# Side-chain replacements in a minibinder against a mycobacterial DUF4189 protein

Target, a DUF4189 domain-containing protein from Mycobacterium: MTTTFRRRASLAVAGLATAAALTGVFSPRAVAIGNGPLPELPIPPPIRYGAIAVAPDSAAAKTRNHRTRASAESAALKKCGVTGCTVLSSFTQCGAVAHDGITLQGGTGPTRAAAEDDALTRLGGGRIITWACN

Starting minibinder, 92 residues: SKENMAKEIMTKILKSIDSSAVLEGLSRSGNILNVRFRHKGSTFFLKFTVESEEEADIEVSSKDGKSDNVEPFADNFVPYAGYLALIIKILQ

Predicted complex (target, then binder):
């Protein structure tokens, strides 16, 4: 069975590498030497995964900085440790969980505030009970 | 050679994402870069397509790898889109 993931990327934001090529940082002359070191690439930080699992009694367990989503979720469920634990937030940046006294709702976002707002909006009110960021 | 420079850049990208990733093949067809690489005994494919001056598509797949390992490569290639586009230009 083939597993496939697709993503869109903006080249305008990545124009630094293109501009560097135009200004000669990655010039054919530097490569044509052949025996010289390649220019150092700017290294973005790796994308990491985190999860928030919540027990039926609303106790939360959180994980951060896992290499895969499955690992983050599995570890959160294991930390949560009881039958009925569910993953309510699974995130690459930030996650949060809201509760209105009846319903639990997860959210995600690029910042803590965005993740909290996402959870509250999806729930239609309530209050934040936990959050985590990678 | 151009091919060796492209392979060296691609290898650096792969190693920056995961030190266990090893480049096996690299080719360009028009605005499409096809990359075959191995990770922990499984074969993965990146198809990187430049759609315009501002947009690119990243597709990562595997037939024999654990599905849990495909998503991280797809996510982690996104910030390297500019370098992947550079590799296409090198191979022109």
């Amino acid at each position: 069975m083939t597993t496939t993931f697709r993503r869109r990327a903006s080249l305008a934001v990545a124009g630094l590498a293109t501009a560097a090529a135009l200004t000669g940082v990655f010039s054919p002359r530097a490569v044509a030497i052949g025996n010289g070191p390649l220019p150092e690439l700017p290294i973005p930080p790796p994308i990491r995964y985190g999860a928030i699992a919540v027990a039926p009694d609303s106790a939360a367990a959180k994980t951060r900085n896992h290499r895969t989503r499955a690992s983050a979720e599995s570890a959160a469920l294991k930390k949560c440790g009881v039958t009925g634990c569910t993953v309510l937030s699974s995130f690459t940046q930030c996650g949060a969980v809201a509760h209105d006294g009846i319903t639990l709702q997860g959210g995600t976002g690029p910042t803590r505030a965005a993740a909290e707002d996402d959870a509250l909006t999806r729930l239609g009110g309530g209050r934040i009970i936990t959050w985590a960021c990678n | 050679s151009k091919e060796n420079m492209a392979k060296e850049i691609m290898t650096k990208i792969l190693k920056s994402i995961d030190s266990s990733a090893v480049l096996e093949g690299l080719s360009r067809s028009g605005n499409i870069l096809n990359v075959r690489f191995r990770h922990k005994g499984s074969t993965f494919f990146l198809k990187f397509t430049v759609e315009s001056e501002e947009e690119a598509d990243i597709e990562v797949s595997s037939k024999d790898g654990k599905s849990d390992n495909v998503e991280p490569f797809a996510d982690n290639f996104v910030p390297y889109a500019g370098y992947l586009a550079l590799i296409i230009k090198i191979l022109q």

The site centred on the target's N-terminal strand, which paired with binder strand 4 through backbone hydrogen bonds. Target Arg6, Arg7 and Arg8 met acidic binder side chains. Binder helix 2 lay against target Phe5 and reached the loops bearing Ile47, Tyr49 and Arg69, while helices 1 and 3 touched the target's proline-rich loop around Leu41.

No binding was measured; every structure and effect here was predicted. Each trial modified the incumbent, the best design up to then, and all replacements were in the binder.

## Trial 1: Lys12→Glu/Ser16→Ala/Val70→Pro

Swapping in Lys12→Glu/Ser16→Ala/Val70→Pro left a much weaker predicted binder. In helix 1, positions 12 and 16 all but lost their packing on target Leu41 and Ile43. Pro70 kept valine's contacts with target Thr3 and Phe5, but proline lacks a backbone NH and may have distorted helix 2, whose contacts with target Ala70 and Tyr49 thinned.

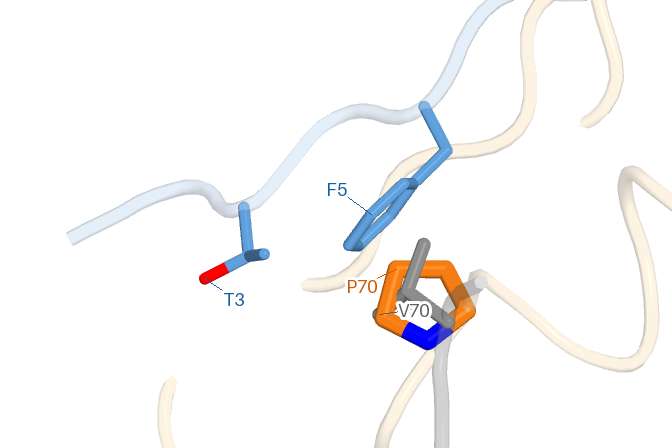
Val70→Pro beside target Thr3 and Phe5, with the old side chain gray, the new one orange and target residues blue. In every panel, a dashed line is a polar contact in that particular model; some don't hold up in repeat predictions, and the text doesn't count them.

## Trial 2: Lys12→Ile/Ile58→Trp/Asn76→Gly

Predicted binding with Lys12→Ile/Ile58→Trp/Asn76→Gly worsened sharply, and the complex could not be modelled reliably. Lys12 had rested on target Leu41, Ile58 on Arg7, and Asn76 had hydrogen-bonded to the backbone of target Ile47. Tryptophan may have crowded the paired strands, while glycine had no side chain to supply that bond.

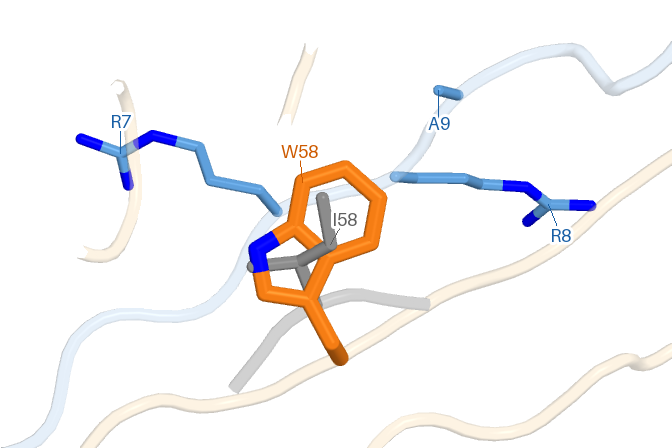
Ile58→Trp with target Arg7, Arg8 and Ala9.

## Trial 3: Ser67→Asn/Asn76→Val

Ser67→Asn/Asn76→Val greatly weakened predicted affinity, leaving no trustworthy binding arrangement. Both lay in helix 2, where Ser67 had touched target Thr3. Valine, like glycine, could not reproduce Asn76's hydrogen bond to target Ile47. That suggested a shared cause, although position 76 was never changed alone.

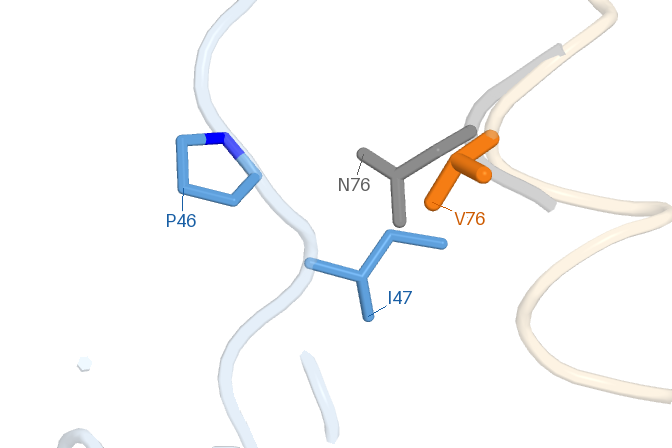
Asn76→Val near target Pro46 and Ile47.

## Trial 4: Ala56→Trp/Pro72→Leu/Asp75→Glu

Ala56→Trp/Pro72→Leu/Asp75→Glu was worth a look because it severely impaired predicted binding; the binder's placement became uncertain. Ala56 had paired with target Ala9 and nestled against Leu11, perhaps with little room for tryptophan. Pro72 had lain on target Tyr49 and Thr68. Asp75 had bridged target Arg7 and Tyr49, a geometry the longer glutamate might have missed despite keeping the charge.

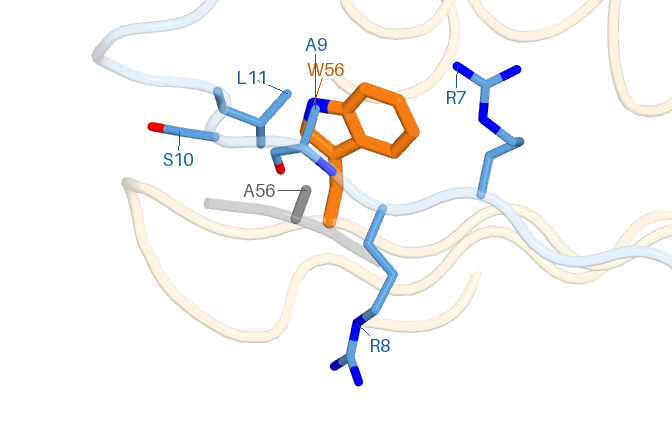
Ala56→Trp alongside target residues Arg7 through Leu11.

## Trial 5: Ser16→Ala/Glu55→Asp/Ile58→Leu

Swapping in Ser16→Ala/Glu55→Asp/Ile58→Leu gave about an equally good predicted binder, and the incumbent stayed. On strand 4, Asp55 kept the salt bridge to target Arg8, and Leu58 kept the backbone bond and packing with target Arg7. Ala16 again drew away from target Ile43, so that change alone was unlikely to explain trial 1.

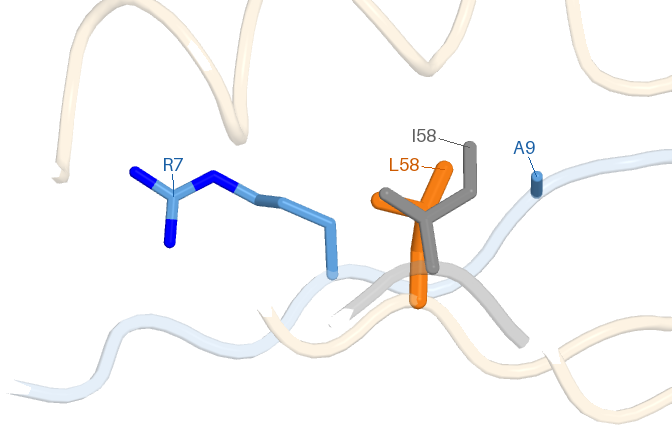
Ile58→Leu beside target Arg7 and Ala9.

## Trial 6: Lys63→Ala/Asp75→Gln/Pro79→Ala

Modelled binding with Lys63→Ala/Asp75→Gln/Pro79→Ala fell steeply, and no dependable complex emerged. Loop residues Lys63 and Pro79 had packed on target Thr2 and Pro44. Neutral glutamine could not form Asp75's salt bridge to target Arg7, a plausible cause that the accompanying replacements left unproven.

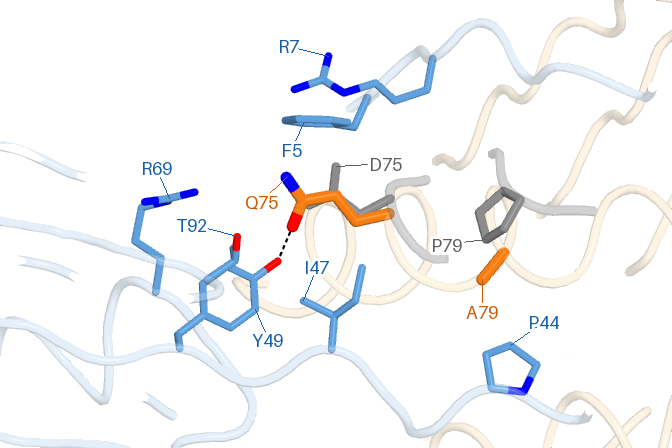
Asp75→Gln and Pro79→Ala with target Arg7, Pro44, Ile47 and Tyr49.

## Trial 7: Ser67→Pro

Ser67→Pro improved predicted affinity and became the incumbent. Like serine, proline packed on target Thr3. Binder Asp57 gained a salt bridge to target Arg6, while contacts with target Val31 and Phe26 disappeared. That bridge had also appeared in trial 5 without benefit, so a likelier explanation was that proline steadied the start of helix 2, where its ring is readily accommodated.

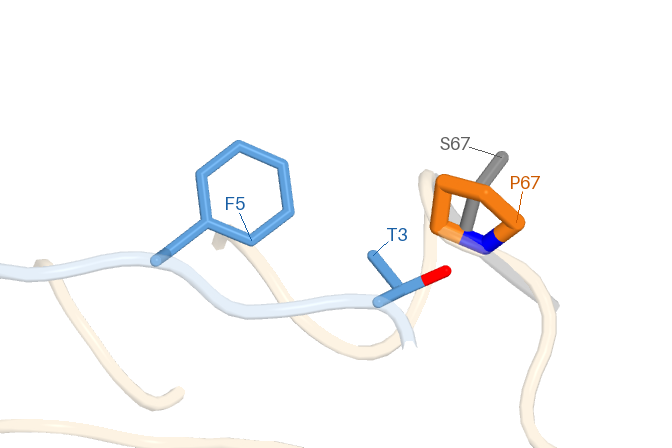
Ser67→Pro next to target Thr3 and Phe5.

## Trial 8: Ser16→Asn/Pro72→Met/Gly82→Lys

Ser16→Asn/Pro72→Met/Gly82→Lys merited a look because it strengthened predicted binding, and all three were carried forward. In helix 3, Lys82 packed on target Leu11, which glycine had hardly reached, presumably using its hydrocarbon stem. Met72 kept target Thr68 but not Tyr49, and Asn16 only grazed target Ile43. Binder Asp68 gained hydrogen bonds to target Thr68 and the Ala70 backbone. The credit could not be divided.

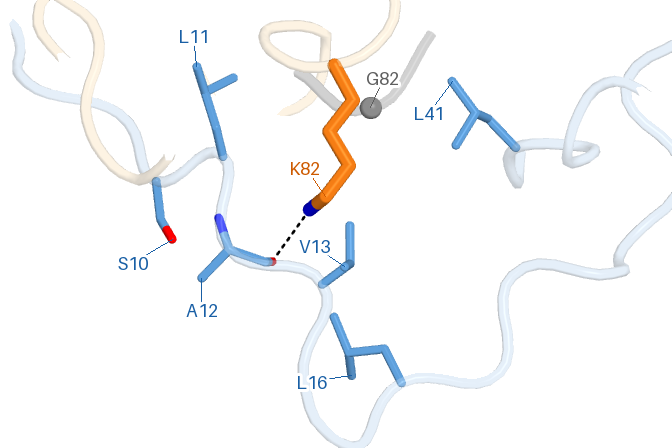
Gly82→Lys near target Leu11, Ala12 and Leu41.

## Trial 9: Asp57→Tyr/Ser61→Phe/Ala74→Tyr

Swapping in Asp57→Tyr/Ser61→Phe/Ala74→Tyr produced a far weaker predicted binder, sitting in a shifted position. Neither new aromatic on strand 4 held a steady contact, whereas Ser61 had packed on target Thr4. Tyr74 lay on target Arg7 instead of Phe5, and binder Glu51 lost its salt bridge to target Arg8. The added bulk probably disturbed the fit along the strand.

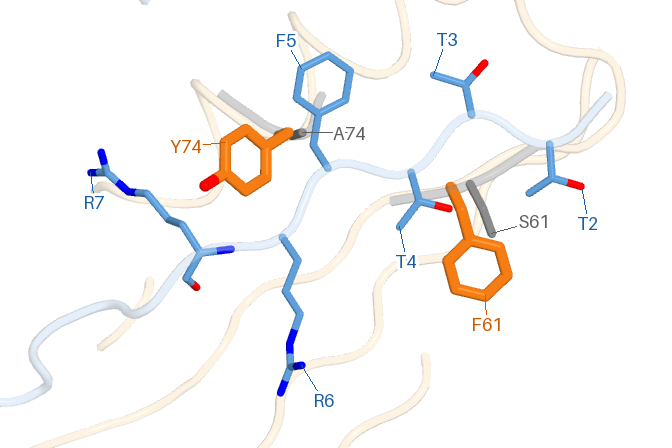
Ala74→Tyr and Ser61→Phe with target Thr4, Phe5 and Arg7.

## Trial 10: Ser62→Ala/Glu71→Lys

Computed binding with Ser62→Ala/Glu71→Lys worsened greatly. Ala62 kept the backbone bond to target Thr3. Glu71 had formed salt bridges with target Arg7 and Arg69; lysine instead put positive charge near target Arg7 and Arg122. The binder shifted, and Lys71's new bonds to target Thr108 and Asp118 did not compensate. Charge reversal seemed the likelier cause.

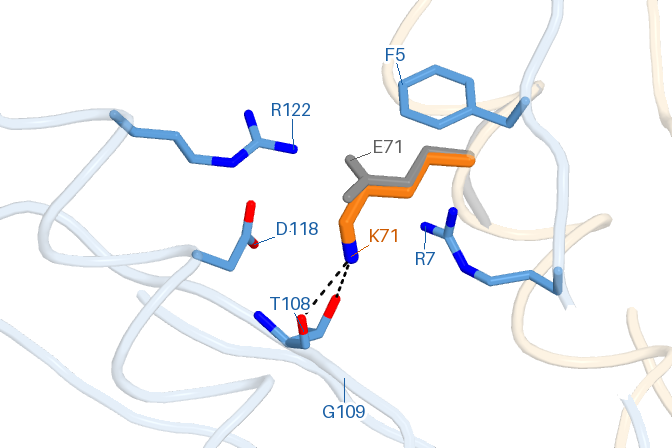
Glu71→Lys with target Arg7, Thr108, Asp118 and Arg122, the old binder laid onto the new pose.

## Trial 11: Ile58→Val/Asp68→Glu

Ile58→Val/Asp68→Glu raised predicted affinity, and the pair entered the incumbent. Val58 preserved the backbone bond and packing with target Arg7. Glu68 still hydrogen-bonded to target Thr68 and packed on Ala70, but lost the bond to the Ala70 backbone. The contacts did not explain the gain; valine's preference for strands or glutamate's for helices might have contributed.

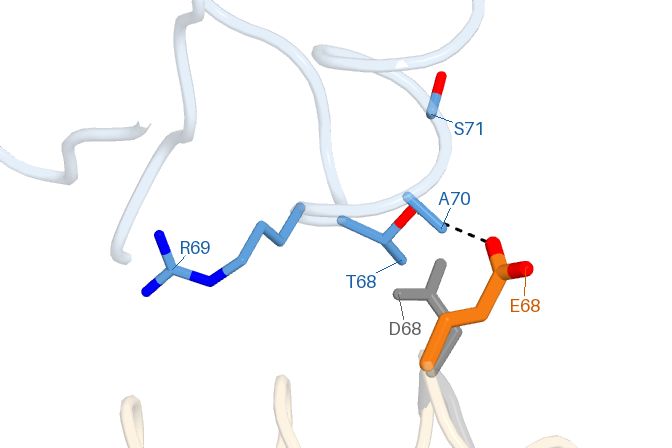
Asp68→Glu beside target Thr68, Arg69 and Ala70.

## Trial 12: Glu54→Tyr/Lys63→Leu

Glu54→Tyr/Lys63→Leu was instructive because it scarcely moved predicted binding, and it was not retained. These loop positions flanked strand 4. Tyr54 kept the backbone bond to target Leu11 but lost packing on Ala12, while Leu63 settled on target Met1, which lysine had only brushed. Both positions appeared fairly permissive.

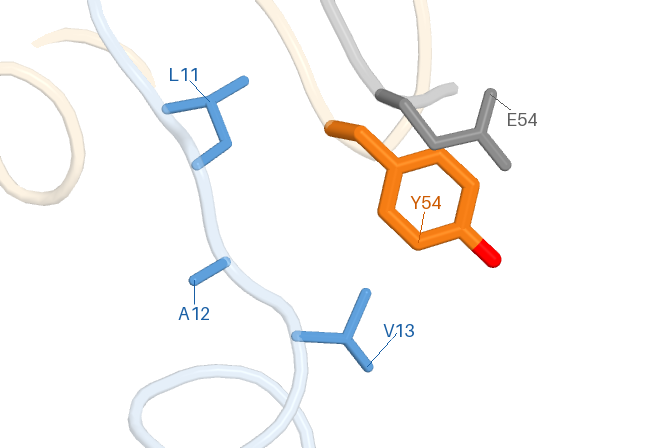
Glu54→Tyr near target Leu11, Ala12 and Val13.

## Trial 13: Pro79→Arg

Swapping in Pro79→Arg left predicted affinity about the same, so proline stayed. Arginine kept the contact with target Pro44, reached Ile47 and hydrogen-bonded to the Pro45 backbone. However, binder Ala74 lost target Phe5 and binder Tyr83 lost target Pro42, perhaps offsetting those gains.

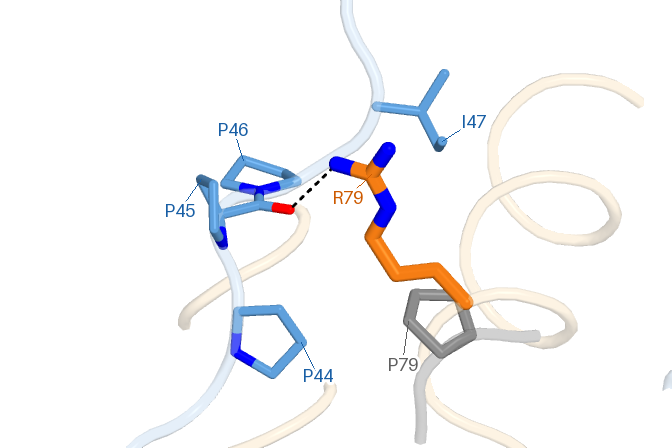
Pro79→Arg along target Pro44, Pro45, Pro46 and Ile47.

## Trial 14: Val60→Tyr/Glu68→Asn

Predicted binding with Val60→Tyr/Glu68→Asn dropped drastically, with no reliable placement of the binder. Val60 had paired with the backbone of target Phe5, where a tyrosine ring may have caused crowding. Asn68 removed the acid that had bonded to target Thr68, and either change could have been responsible.

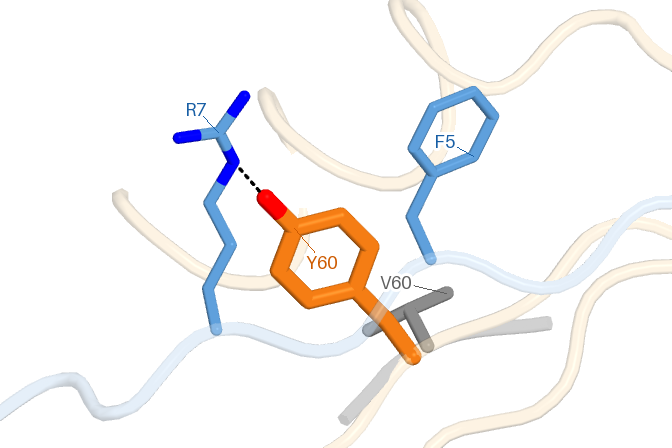
Val60→Tyr beside target Phe5 and Arg7.

## Trial 15: Glu68→Tyr/Val70→Gln/Ala74→Trp

Glu68→Tyr/Val70→Gln/Ala74→Trp greatly weakened predicted affinity and left the bound arrangement unresolved. Val70 and Ala74 had formed a compact nonpolar surface against target Phe5, probably ill served by polar glutamine or bulky tryptophan. Position 68 again lost its acid beside target Thr68.

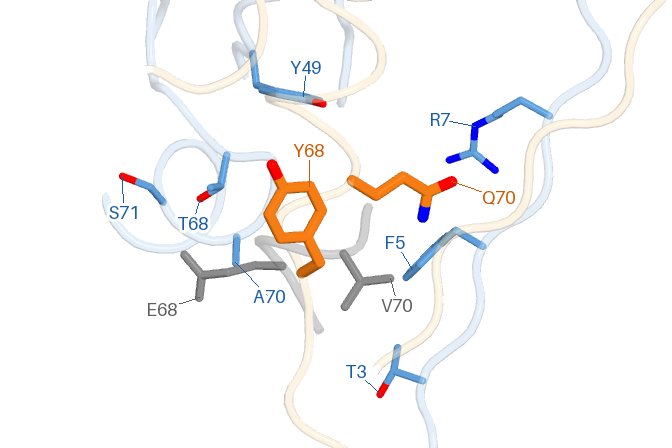
Glu68→Tyr and Val70→Gln with target Thr3, Phe5, Thr68 and Ala70, the variant laid onto the earlier design's pose.

## Trial 16: Glu54→Pro/Lys63→Pro/Glu71→His

Glu54→Pro/Lys63→Pro/Glu71→His deserved a look because it impaired predicted binding, and the incumbent stood. Pro54 kept the backbone bond to target Leu11 and added packing there; Pro63, like lysine, hardly met the target. His71 retained target Phe5 but lost the salt bridges to Arg7 and Arg69. Together with trial 10, this pointed to a need for negative charge at position 71.

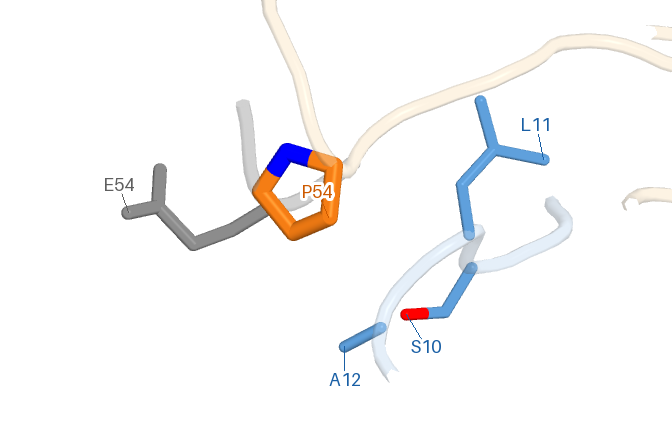
Glu54→Pro with target Ser10, Leu11 and Ala12.

## The resulting design

The best design came from trial 11 and carried Ser16→Asn/Ile58→Val/Ser67→Pro/Asp68→Glu/Pro72→Met/Gly82→Lys. It was predicted to bind far better than the start, with a confidently modelled interface.

Final sequence: SKENMAKEIMTKILKNIDSSAVLEGLSRSGNILNVRFRHKGSTFFLKFTVESEEEADVEVSSKDGKPENVEMFADNFVPYAKYLALIIKILQ

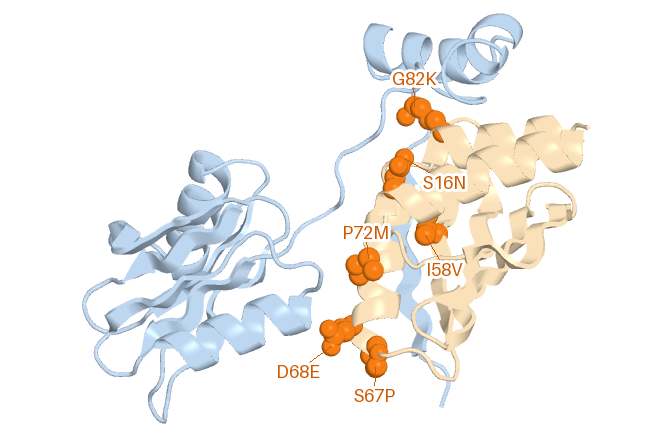
The final complex, with the target pale blue, the binder pale orange and side chains that differ from the start as orange spheres.

## What this target wants

The predictions favored a binder strand paired with target Thr3 through Leu11, with small or aliphatic side chains at binder positions 56, 58 and 60. They favored acids facing the target's arginines, particularly Glu71 and Asp75, supported by Glu51, Glu55 and Glu59. In helix 2, they favored Pro67 at the start, an acid at 68 beside target Thr68, compact Val70 and Ala74 against target Phe5, and Asn76 bonding to the target Ile47 backbone. Lys82 on target Leu11 and Met72 on target Thr68 belonged to an improved combination, while loop positions 54, 63 and 79 tolerated some variation.

The predictions argued against large aromatics along the paired strand or at position 74, proline at 70, and loss of the acids at 68, 71 and 75 or of Asn76. Those warnings remained inferences, since each came from replacements made together.